# HC and LC mutations against an archaeal EthD-domain protein

The target is an EthD domain-containing protein from Archaea, and the binder is an antibody Fv with a heavy chain (HC) and a light chain (LC).

Target sequence: MVKLVLLKKPREGVSRDELIDYLRTVHGPHNSQLPGVDYTLSVQVDPAEEDAIPEDREHYDSSGTVPVDPADTRYDTLEIHEFDSIDDLIAAHSTDHSEEAEQGLHDVIDFEDEIAFVVRDEQLEG

Starting Fv, HC and LC: VH: QVQLQQSGAELVKPGASVKLSCKASGYIDILDRINWVRQRPEQGLEWIGWIVLLSDNTQYNEKFKGKATLTTDTSSSTAYMQLSRLTSEDSAVYFCARRSRGSGLGYWGQGTLVTVSA VL: DIVMTQSPATLSVTPGDRVSLSCRASQSISAMLHWYQQKSHESPRLLIKYASDLASGIPSRFSGSGSGSDFTLSINSVEPEDVGVYYCQNSKKLPYTFGAGTKLELK

Predicted starting complex, target first:
């Protein structure tokens, strides 16, 4: 089991809301049809919205040494493409369906800003 | 810094085969593709095909099916192109070029000259 | 196959000139077009990706525009080192195809 992790932020001239809306309504549904994928979209919590950052959270450094402000993080969204194997991941991303997804993204992101990497989960004993 | 190092020039006879190599160094993304491009004397660029460097996934220009065969050695990060049944029309410089997600052909090898002479 | 048509075939310029190179696709390729520069005896170099995005390390005097089937590469002030052949490339449909090139030369 492997996960392709993708972090995105809007290209110049595109708002956070425009990027998120595109991912929710166009890109996400399209990518959910990749062969063998389990697709997840996560949206970074916006501190300007109420209760986005818990006011009494001890597991955040309240001294401000590591801020949890979306403007400081540079990325608004995280996507996960999960597959049974690396070979399945590669095959799914080598299709016309995947090529079409890249074409649509050009309007909302600059690919030079996208961060992508592959991981495996480790179950840790609690 | 990605570098692509291609094998040296080849002088071969008609009917022979040749196997060209393209070694990648630096970080290689799992989805990166090595593309092969032909440039015949005083002519433009022709796309031959691509292979995912870390797998056997390939695509070919129909024009080159049966002429070119793309393979990889993942342990050495090397892509190969075998050209079969060479004729004088196959004399050209052959480039490899790396394409990453969301880009064009961003990194090019230095090219390999193949000369087919009777 | 998508045919990429470049014009002019040759463009003679003086340093400092503003120039535009044309590329036309035989059918719509949206913004799936890349531009390359090839200097004499060198490998091609990516200049512009997706019609308008400047590739890393490319001088800002280069710019690209267009979508659909009509594309333009512009150099707002030509420098002597810009001499070479410029190719556009369809990347929307296989096989990927290149134009025949525009040769940029000094007068």
């Amino acid at each position: 089991m492997v996960k392709l992790v993708l972090l995105k932020k809007p290209r110049e001239g595109v708002s956070r809301d425009e990027l998120i809306d595109y991912l929710r309504t166009v890109h996400g549904p399209h990518n959910s049809q990749l062969p063998g994928v389990d697709y997840t979209l996560s949206v970074q919590v916006d501190p300007a919205e109420e209760d986005a950052i818990p006011e009494d959270r001890e597991h955040y450094d309240s001294s401000g040494t590591v801020p949890v402000d979306p403007a400081d993080t540079r990325y608004d969204t995280l996507e996960i493409h999960e597959f049974d194997s690396i070979d399945d991941l590669i095959a799914a991303h080598s299709t016309d369906h995947s090529e079409e997804a890249e074409q649509g993204l050009h309007d909302v992101i600059d690919f030079e800003d996208e961060i992508a990497f592959v991981v495996r989960d480790e179950q840790l004993e609690g | 810094q990605v570098q692509l190092q291609q094998s040296g020039a080849e002088l071969v006879k008609p009917g022979a085969s040749v196997k060209l190599s393209c070694k990648a160094s630096g970080y290689i993304d799992i989805l990166d593709r090595i593309n092969w491009v032909r440039q015949r004397p005083e002519q433009g660029l022709e796309w031959i095909g691509w292979i995912v460097l870390l797998s056997d996934n390939t695509q070919y220009n129909e024009k080159f099916k049966g002429k070119a065969t793309l393979t990889t050695d993942t342990s050495s990060s090397t892509a190969y192109m075998q050209l079969s049944r060479l004729t004088s029309e196959d004399s050209a410089v052959y480039f490899c070029a790396r394409r990453s997600r969301g880009s064009g052909l961003g990194y090019w090898g230095q090219g390999t000259l193949v000369t087919v002479s009777a | 196959d998508i045919v990429m048509t470049q014009s002019p075939a040759t463009l003679s310029v003086t340093p400092g000139d503003r120039v535009s190179l044309s590329c036309r696709a035989s059918q719509s390729i949206s913004a799936m077009l890349h531009w390359y520069q090839q200097k004499s005896h060198e490998s091609p170099r990516l200049l512009i990706k997706y019609a308008s995005d400047l590739a890393s390390g490319i001088p800002s005097r280069f710019s690209g525009s267009g979508s659909g089937s009509d594309f333009t590469l512009s150099i707002n002030s030509v420098e002597p080192e810009d001499v070479g052949v410029y190719y556009c490339q369809n990347s929307k449909k296989l096989p990927y195809t290149f134009g025949a090139g525009t040769k940029l030369e000094l007068k």

Where does the binder sit? Mostly on target helices. One stretch offers greasy I86, L89 and I90, with H93 and S94 nearby. Another is rich in acids: E99, E100, E102, D107 and E112. Strand residues L6, K8, A116, F117 and V118 lie alongside, with R11 in a loop.

What does the starting Fv do there? HC I30, L31 and V52 cover the greasy stretch, while HC R33, R99 and R101 form salt bridges with target acids. LC K49 pairs with target E112, and LC D53 with target R11.

How should the answers be read? Every structure and every binding effect here is computed, not measured. Each mutant is compared with the incumbent, the best design so far, and its mutations are carried forward only if it replaces the incumbent. Residues are numbered sequentially along each chain.

## HC R33Y / LC D53Y

What if tyrosine replaces both HC R33, in CDR-H1, and LC D53, in CDR-L2?

Prediction: binding is predicted to be essentially unchanged, so the incumbent stays. HC R33 hydrogen-bonds to the backbone of target H93 and pairs with E99. Y33 keeps the first contact and swaps the salt bridge for a hydrogen bond to S94. LC Y53 loses the salt bridge to R11 but gains H106 and D107. The new polar contacts may offset the lost charge pairs.

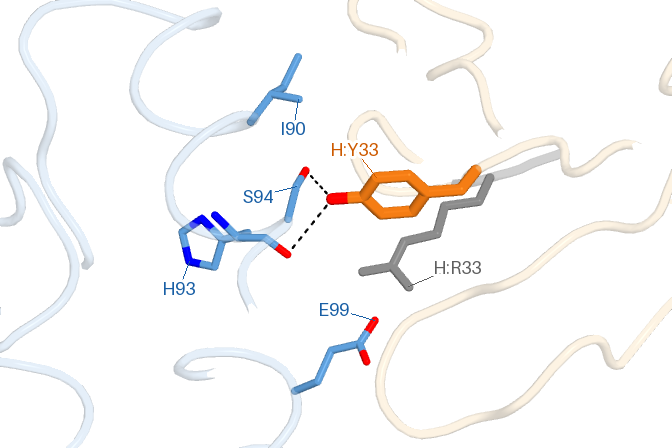
HC R33Y near target I90, H93, S94 and E99, with the old side chain gray, the new one orange and the target blue. Throughout, dashed lines are the polar contacts of just the one model drawn; the description keeps to bonds found in a majority of the models.

## HC I30Y / LC S30R

What if HC I30, in CDR-H1, becomes tyrosine and LC S30, in CDR-L1, becomes arginine?

Prediction: no real change in predicted binding; the incumbent stays. HC Y30 still covers target I86 and V118 but loses I90. LC S30 has only a marginal contact with Q103, whereas R30 forms a salt bridge with D107. That gain may balance the lost greasy contact.

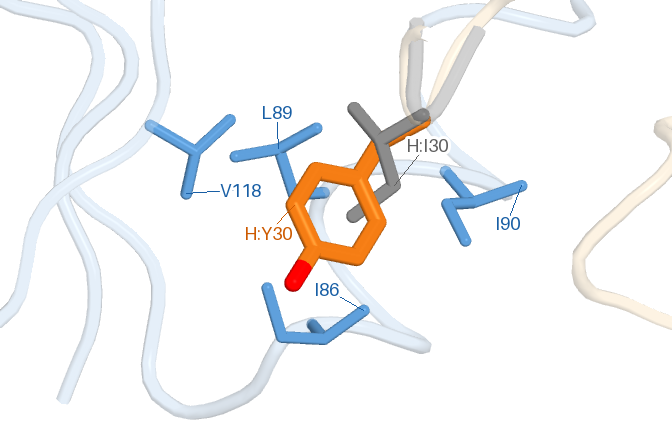
HC I30Y beside target I86, L89, I90 and V118.

## HC R99Y / HC R101I

What if two CDR-H3 arginines go, R99 to tyrosine and R101 to isoleucine?

Prediction: the mutant is predicted to weaken binding, and the incumbent stays. R99 bridges target E99 and E102; Y99 keeps only a hydrogen bond to E102. R101 bridges E102 and E114 and rests on F111, despite nearby K8, while I101 has just a faint contact with E102. A likely reason is that uncharged side chains cannot replace these salt bridges.

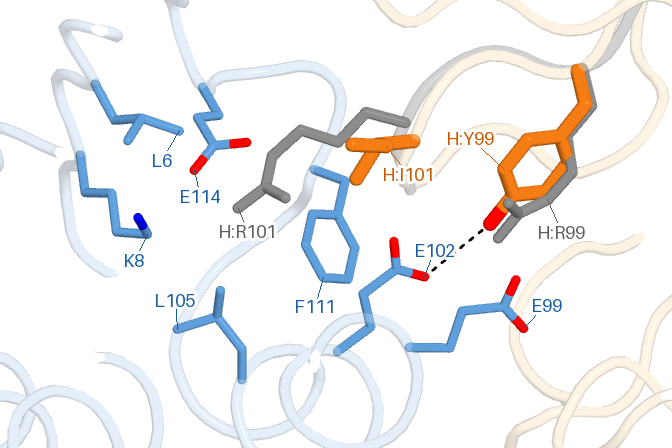
HC R99Y and R101I among target L6, K8, E99, E102, L105, F111 and E114.

## HC D29F / LC M32S

What if HC D29, in CDR-H1, becomes phenylalanine while LC M32, in CDR-L1, shrinks to serine?

Prediction: predicted binding is improved, and both mutations enter the incumbent. HC D29 has only a slight contact with target A116; F29 lies against A116 and F117. LC S32 gives up most of M32's contact with Q103. The aromatic ring probably suits this greasy strand better than an acid does, though the two mutations are not tested apart.

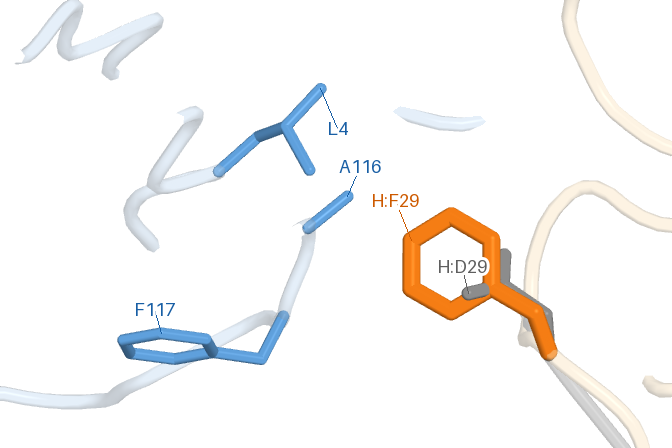
HC D29F with target L4, A116 and F117.

## HC I30L / HC V52H / HC R99N / LC S32V

What if HC I30 becomes leucine, HC V52 (CDR-H2) histidine, HC R99 asparagine and LC S32 valine?

Prediction: this mutant is predicted to weaken binding and is set aside. L30 keeps I86 and I90 and adds V118, H52 still touches I90, and LC V32 gains Q103. N99, however, has no steady contact where R99 bridges target E99 and E102. That lost charge pairing is the plainest deficit, but four mutations share the result.

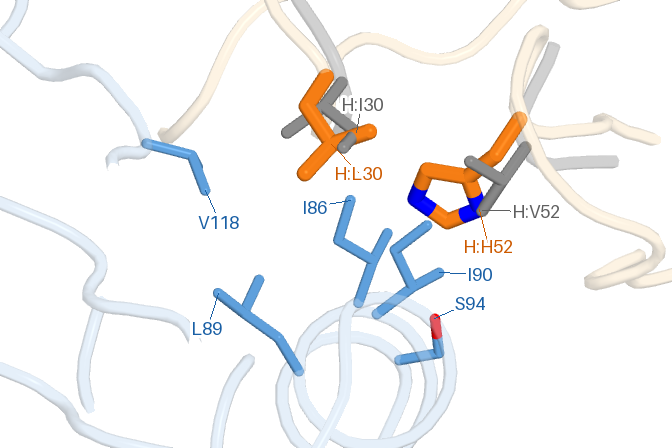
HC I30L and V52H near target I86, L89, I90, S94 and V118.

## HC L105N / LC L94Q

What if two leucines turn polar, HC L105 in CDR-H3 to asparagine and LC L94 in CDR-L3 to glutamine?

Prediction: binding is predicted to strengthen, and both mutations are carried forward. Yet the contacts do not explain why. HC 105 has no steady target contact before or after, and LC Q94 only grazes target D96 and E99. Elsewhere, HC R99 even loses its salt bridge with E99, though it keeps the one with E102.

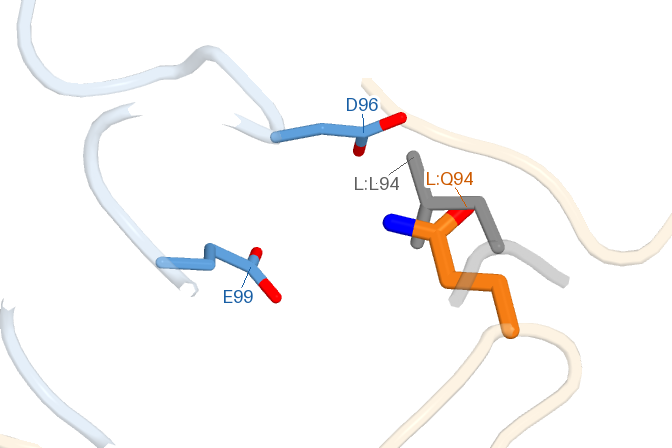
LC L94Q near target D96 and E99.

## HC V52G / HC R101H / HC G102I / LC S32Y

What if HC V52 becomes glycine, HC R101 histidine, HC G102 (CDR-H3) isoleucine and LC S32 tyrosine?

Prediction: predicted binding is greatly reduced, and the incumbent stays. G52 drops target I90. H101 keeps a hydrogen bond to E114 but loses both salt bridges. I102 touches E102 and F111 but gives up its backbone hydrogen bond to E102. LC Y32 does gain Q103. Losing greasy and charged contacts together may explain the drop; no single mutation can be blamed.

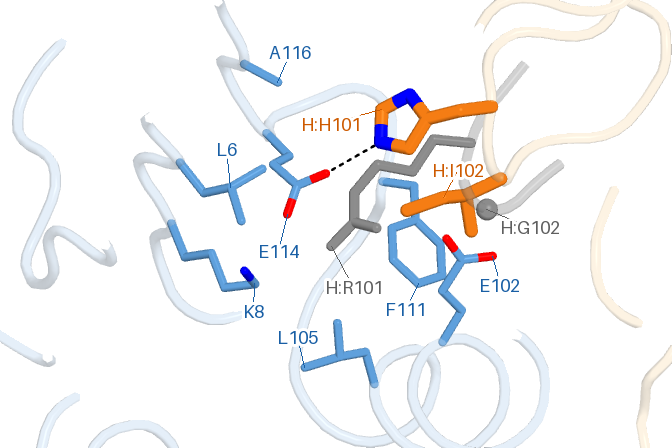
HC R101H and G102I around target L6, K8, E102, L105, F111, E114 and A116.

## HC G102W / LC K49F

What if HC G102 becomes tryptophan and LC K49, a framework residue, becomes phenylalanine?

Prediction: a large loss of predicted binding, so the incumbent stays. HC W102 reaches target L6 but loses the backbone hydrogen bond to E102, and neighboring R99 loses its salt bridge there. LC F49 cannot pair with E112 as K49 does. The bulk of tryptophan may disturb the loop, while the lost lysine charge may also count.

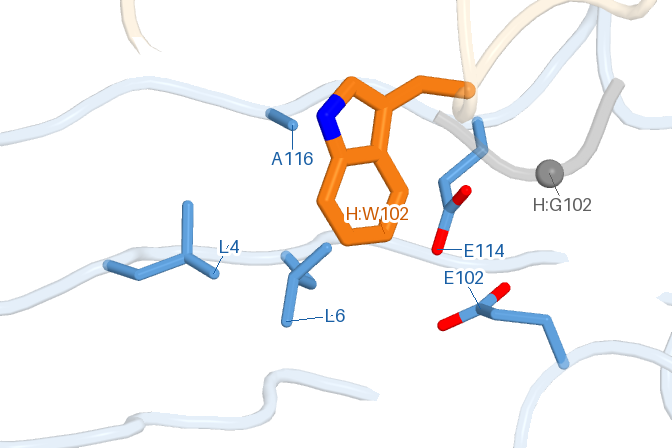
HC G102W with target L4, L6, E102, E114 and A116, the old binder laid onto the new pose.

## HC Y27V / HC L31E / LC S56I / LC Y96R

What if HC Y27 becomes valine, HC L31 (CDR-H1) glutamate, LC S56 (CDR-L2) isoleucine and LC Y96 (CDR-L3) arginine?

Prediction: the mutant is predicted to bind less well, and the incumbent stays. HC 27 makes no steady contact either way. HC L31 covers target L89, I90 and H93; E31 keeps only H93 and sits near like-charged E102. LC I56 gains E112, and R96 bridges D96 and E99, yet these gains do not rescue the mutant. An acid probably fits poorly at HC 31.

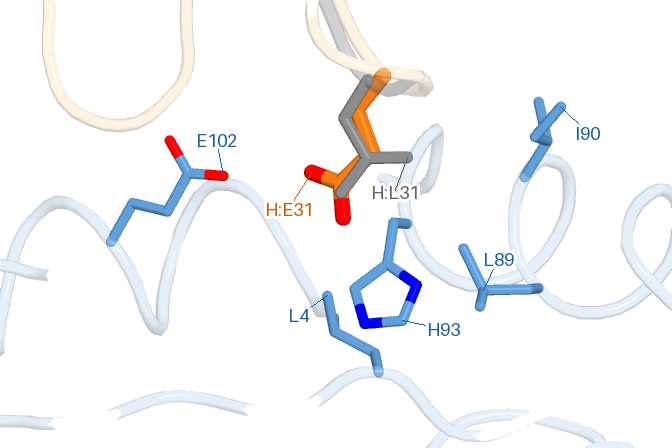
HC L31E beside target L4, L89, I90, H93 and E102.

## LC Y50D / LC S56G

What if two CDR-L2 residues change, Y50 to aspartate and S56 to glycine?

Prediction: predicted binding is reduced, and the incumbent stays. LC D50 still touches target H106 and adds a backbone hydrogen bond to it, while residue 56 remains at the fringe of E112. The listed contacts do not account for the loss. One possibility is that an added acid is unwelcome near so many target acids.

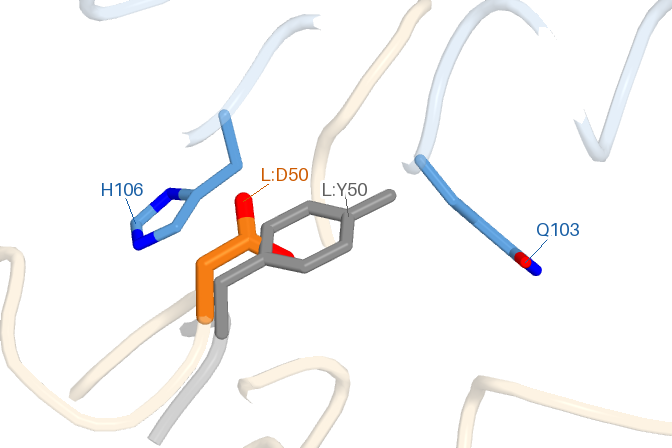
LC Y50D with target Q103 and H106.

## HC N57I / LC S32V

What if HC N57, in CDR-H2, becomes isoleucine and LC S32 becomes valine?

Prediction: predicted binding stays about level, and so does the incumbent. HC I57 keeps target I90 and S94 and adds A91; LC V32 gains Q103. Meanwhile HC R33 loses its hydrogen bond to the H93 backbone and its contact with E99. Added greasy contact may be cancelled by this polar loss.

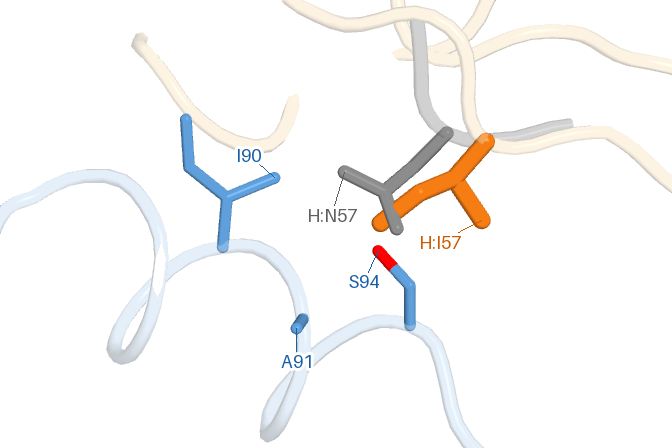
HC N57I against target I90, A91 and S94.

## HC N57Y / HC S103Q / LC A31G / LC S52D

What if HC N57 becomes tyrosine, HC S103 (CDR-H3) glutamine, LC A31 (CDR-L1) glycine and LC S52 (CDR-L2) aspartate?

Prediction: the mutant is predicted to strengthen binding, and all four mutations join the incumbent. HC Y57 covers target I90, A91 and S94. HC Q103 and LC G31 make only marginal contacts, and LC D52 lies near like-charged D107. HC R99 regains its salt bridge with E99. The broad aromatic ring plausibly helps, but the credit is shared.

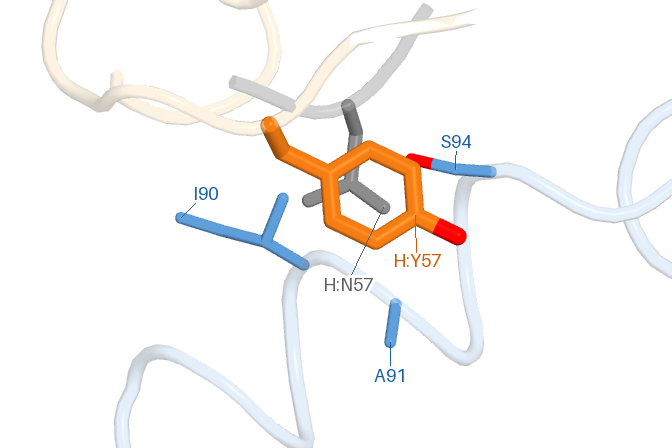
HC N57Y against target I90, A91 and S94.

## HC Y57F / LC Y50W

What if HC Y57 loses its hydroxyl, as phenylalanine, and LC Y50 becomes tryptophan?

Prediction: binding is predicted to be unchanged, and the incumbent stays. HC F57 keeps all three contacts, I90, A91 and S94. LC W50 keeps Q103 and H106 and adds E102. Both positions remain aromatic, which may be why little shifts.

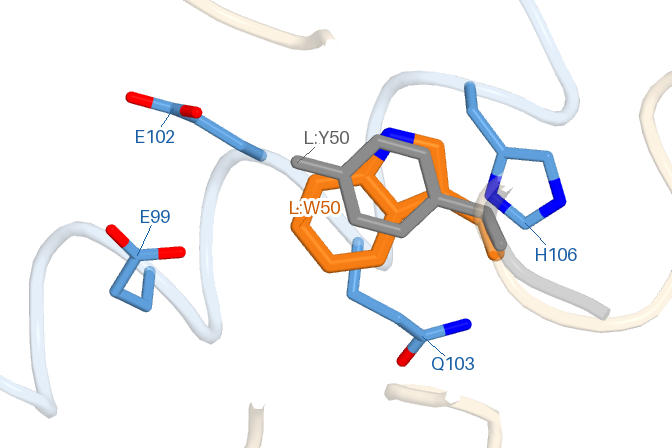
LC Y50W near target E99, E102, Q103 and H106.

## HC I30L / HC L31P

What if neighboring CDR-H1 residues change, I30 to leucine and L31 to proline?

Prediction: predicted binding is reduced, so the incumbent stays. L30 trades target I86 and I90 for V118, and P31 has no steady contact where L31 covers L89, I90 and H93. The loss of greasy contact is the likely reason.

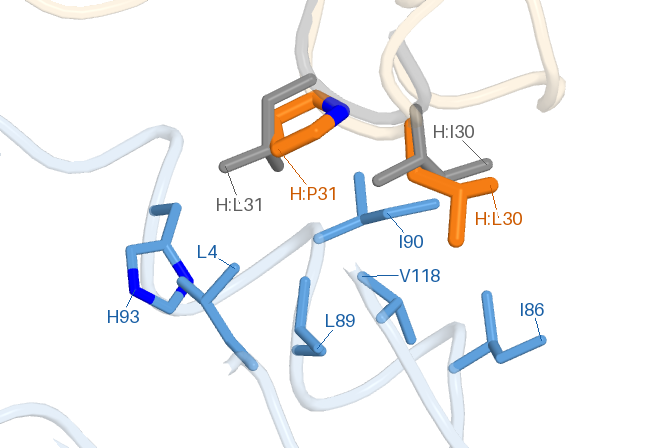
HC I30L and L31P beside target L4, I86, L89, I90, H93 and V118.

## HC R33K / LC D53E

What if each charge is kept but the side chain altered, HC R33 to lysine and LC D53 to glutamate?

Prediction: no clear change in predicted binding; the incumbent stays. HC K33 keeps the hydrogen bond to the H93 backbone and adds S94. LC E53 keeps the salt bridge with target R11, though it lies near D110. Preserved charge probably preserves the main contacts.

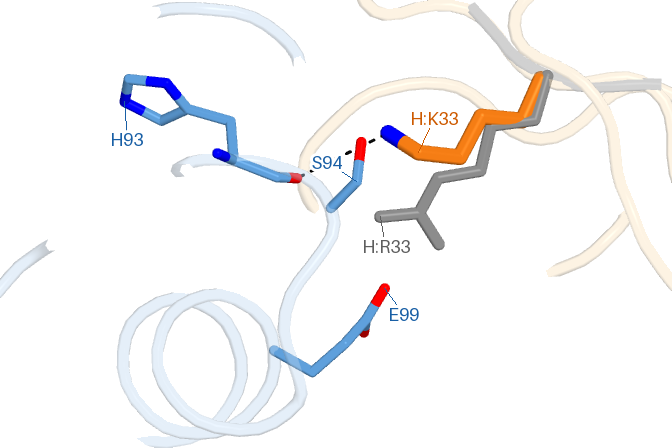
HC R33K with target H93, S94 and E99.

## HC L31S / HC R99H / LC D52V / LC K92E

What if HC L31 becomes serine, HC R99 histidine, LC D52 valine and LC K92 (CDR-L3) glutamate?

Prediction: predicted binding falls sharply, and the incumbent stays. The model gives no reliable placement for this mutant, so its new contacts cannot be read. In the incumbent, L31 covers L89, I90 and H93, and R99 bridges E99 and E102. Losing that grease and charge may contribute, but the four mutations cannot be separated.

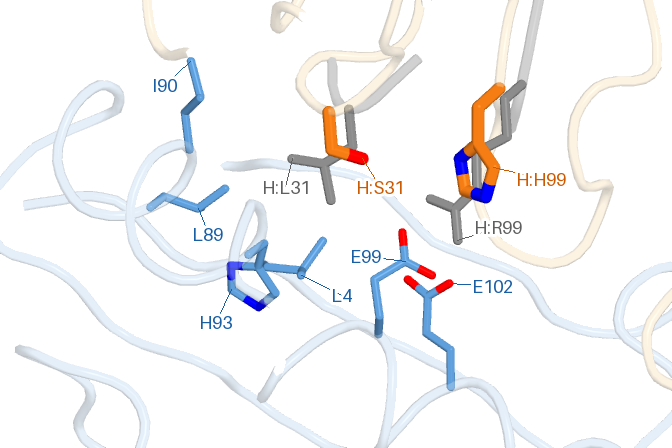
HC L31S and R99H near target L4, L89, I90, H93, E99 and E102.

## The final design

Which design is best overall? The incumbent after HC N57Y / HC S103Q / LC A31G / LC S52D, which also carries HC D29F, LC M32S, HC L105N and LC L94Q. It is predicted to bind far more strongly than the start.

Final Fv, HC and LC: VH: QVQLQQSGAELVKPGASVKLSCKASGYIFILDRINWVRQRPEQGLEWIGWIVLLSDYTQYNEKFKGKATLTTDTSSSTAYMQLSRLTSEDSAVYFCARRSRGQGNGYWGQGTLVTVSA VL: DIVMTQSPATLSVTPGDRVSLSCRASQSISGSLHWYQQKSHESPRLLIKYADDLASGIPSRFSGSGSGSDFTLSINSVEPEDVGVYYCQNSKKQPYTFGAGTKLELK

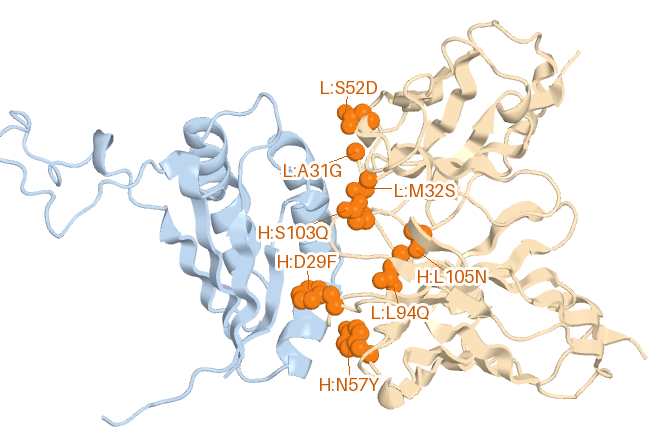
The whole final complex, target pale blue and binder pale orange, with side chains that differ from the start as orange spheres.

## What this target wants from a binder

Which positions carry the interface? The predictions favor greasy side chains at HC 30, 31 and 52 over target I86, L89 and I90. Every replacement of HC L31 appears in a weaker mutant, whether acid, proline or serine. An aromatic at HC 29 goes with improvement beside A116 and F117, as does one at HC 57 over I90, A91 and S94.

Where does charge matter? The predictions favor arginine at HC 99 and 101, facing E99, E102 and E114; every mutant lacking either is weaker, though always alongside other mutations. HC 33 is more tolerant: tyrosine and lysine both hold level. So is LC 53, where tyrosine and glutamate do the same.

What is best avoided? Side chains at HC G102, since both replacements come with large predicted losses, and aspartate at LC 50, where aromatics do better. These cautions come from combined mutations, so they are leads to test singly, not settled rules.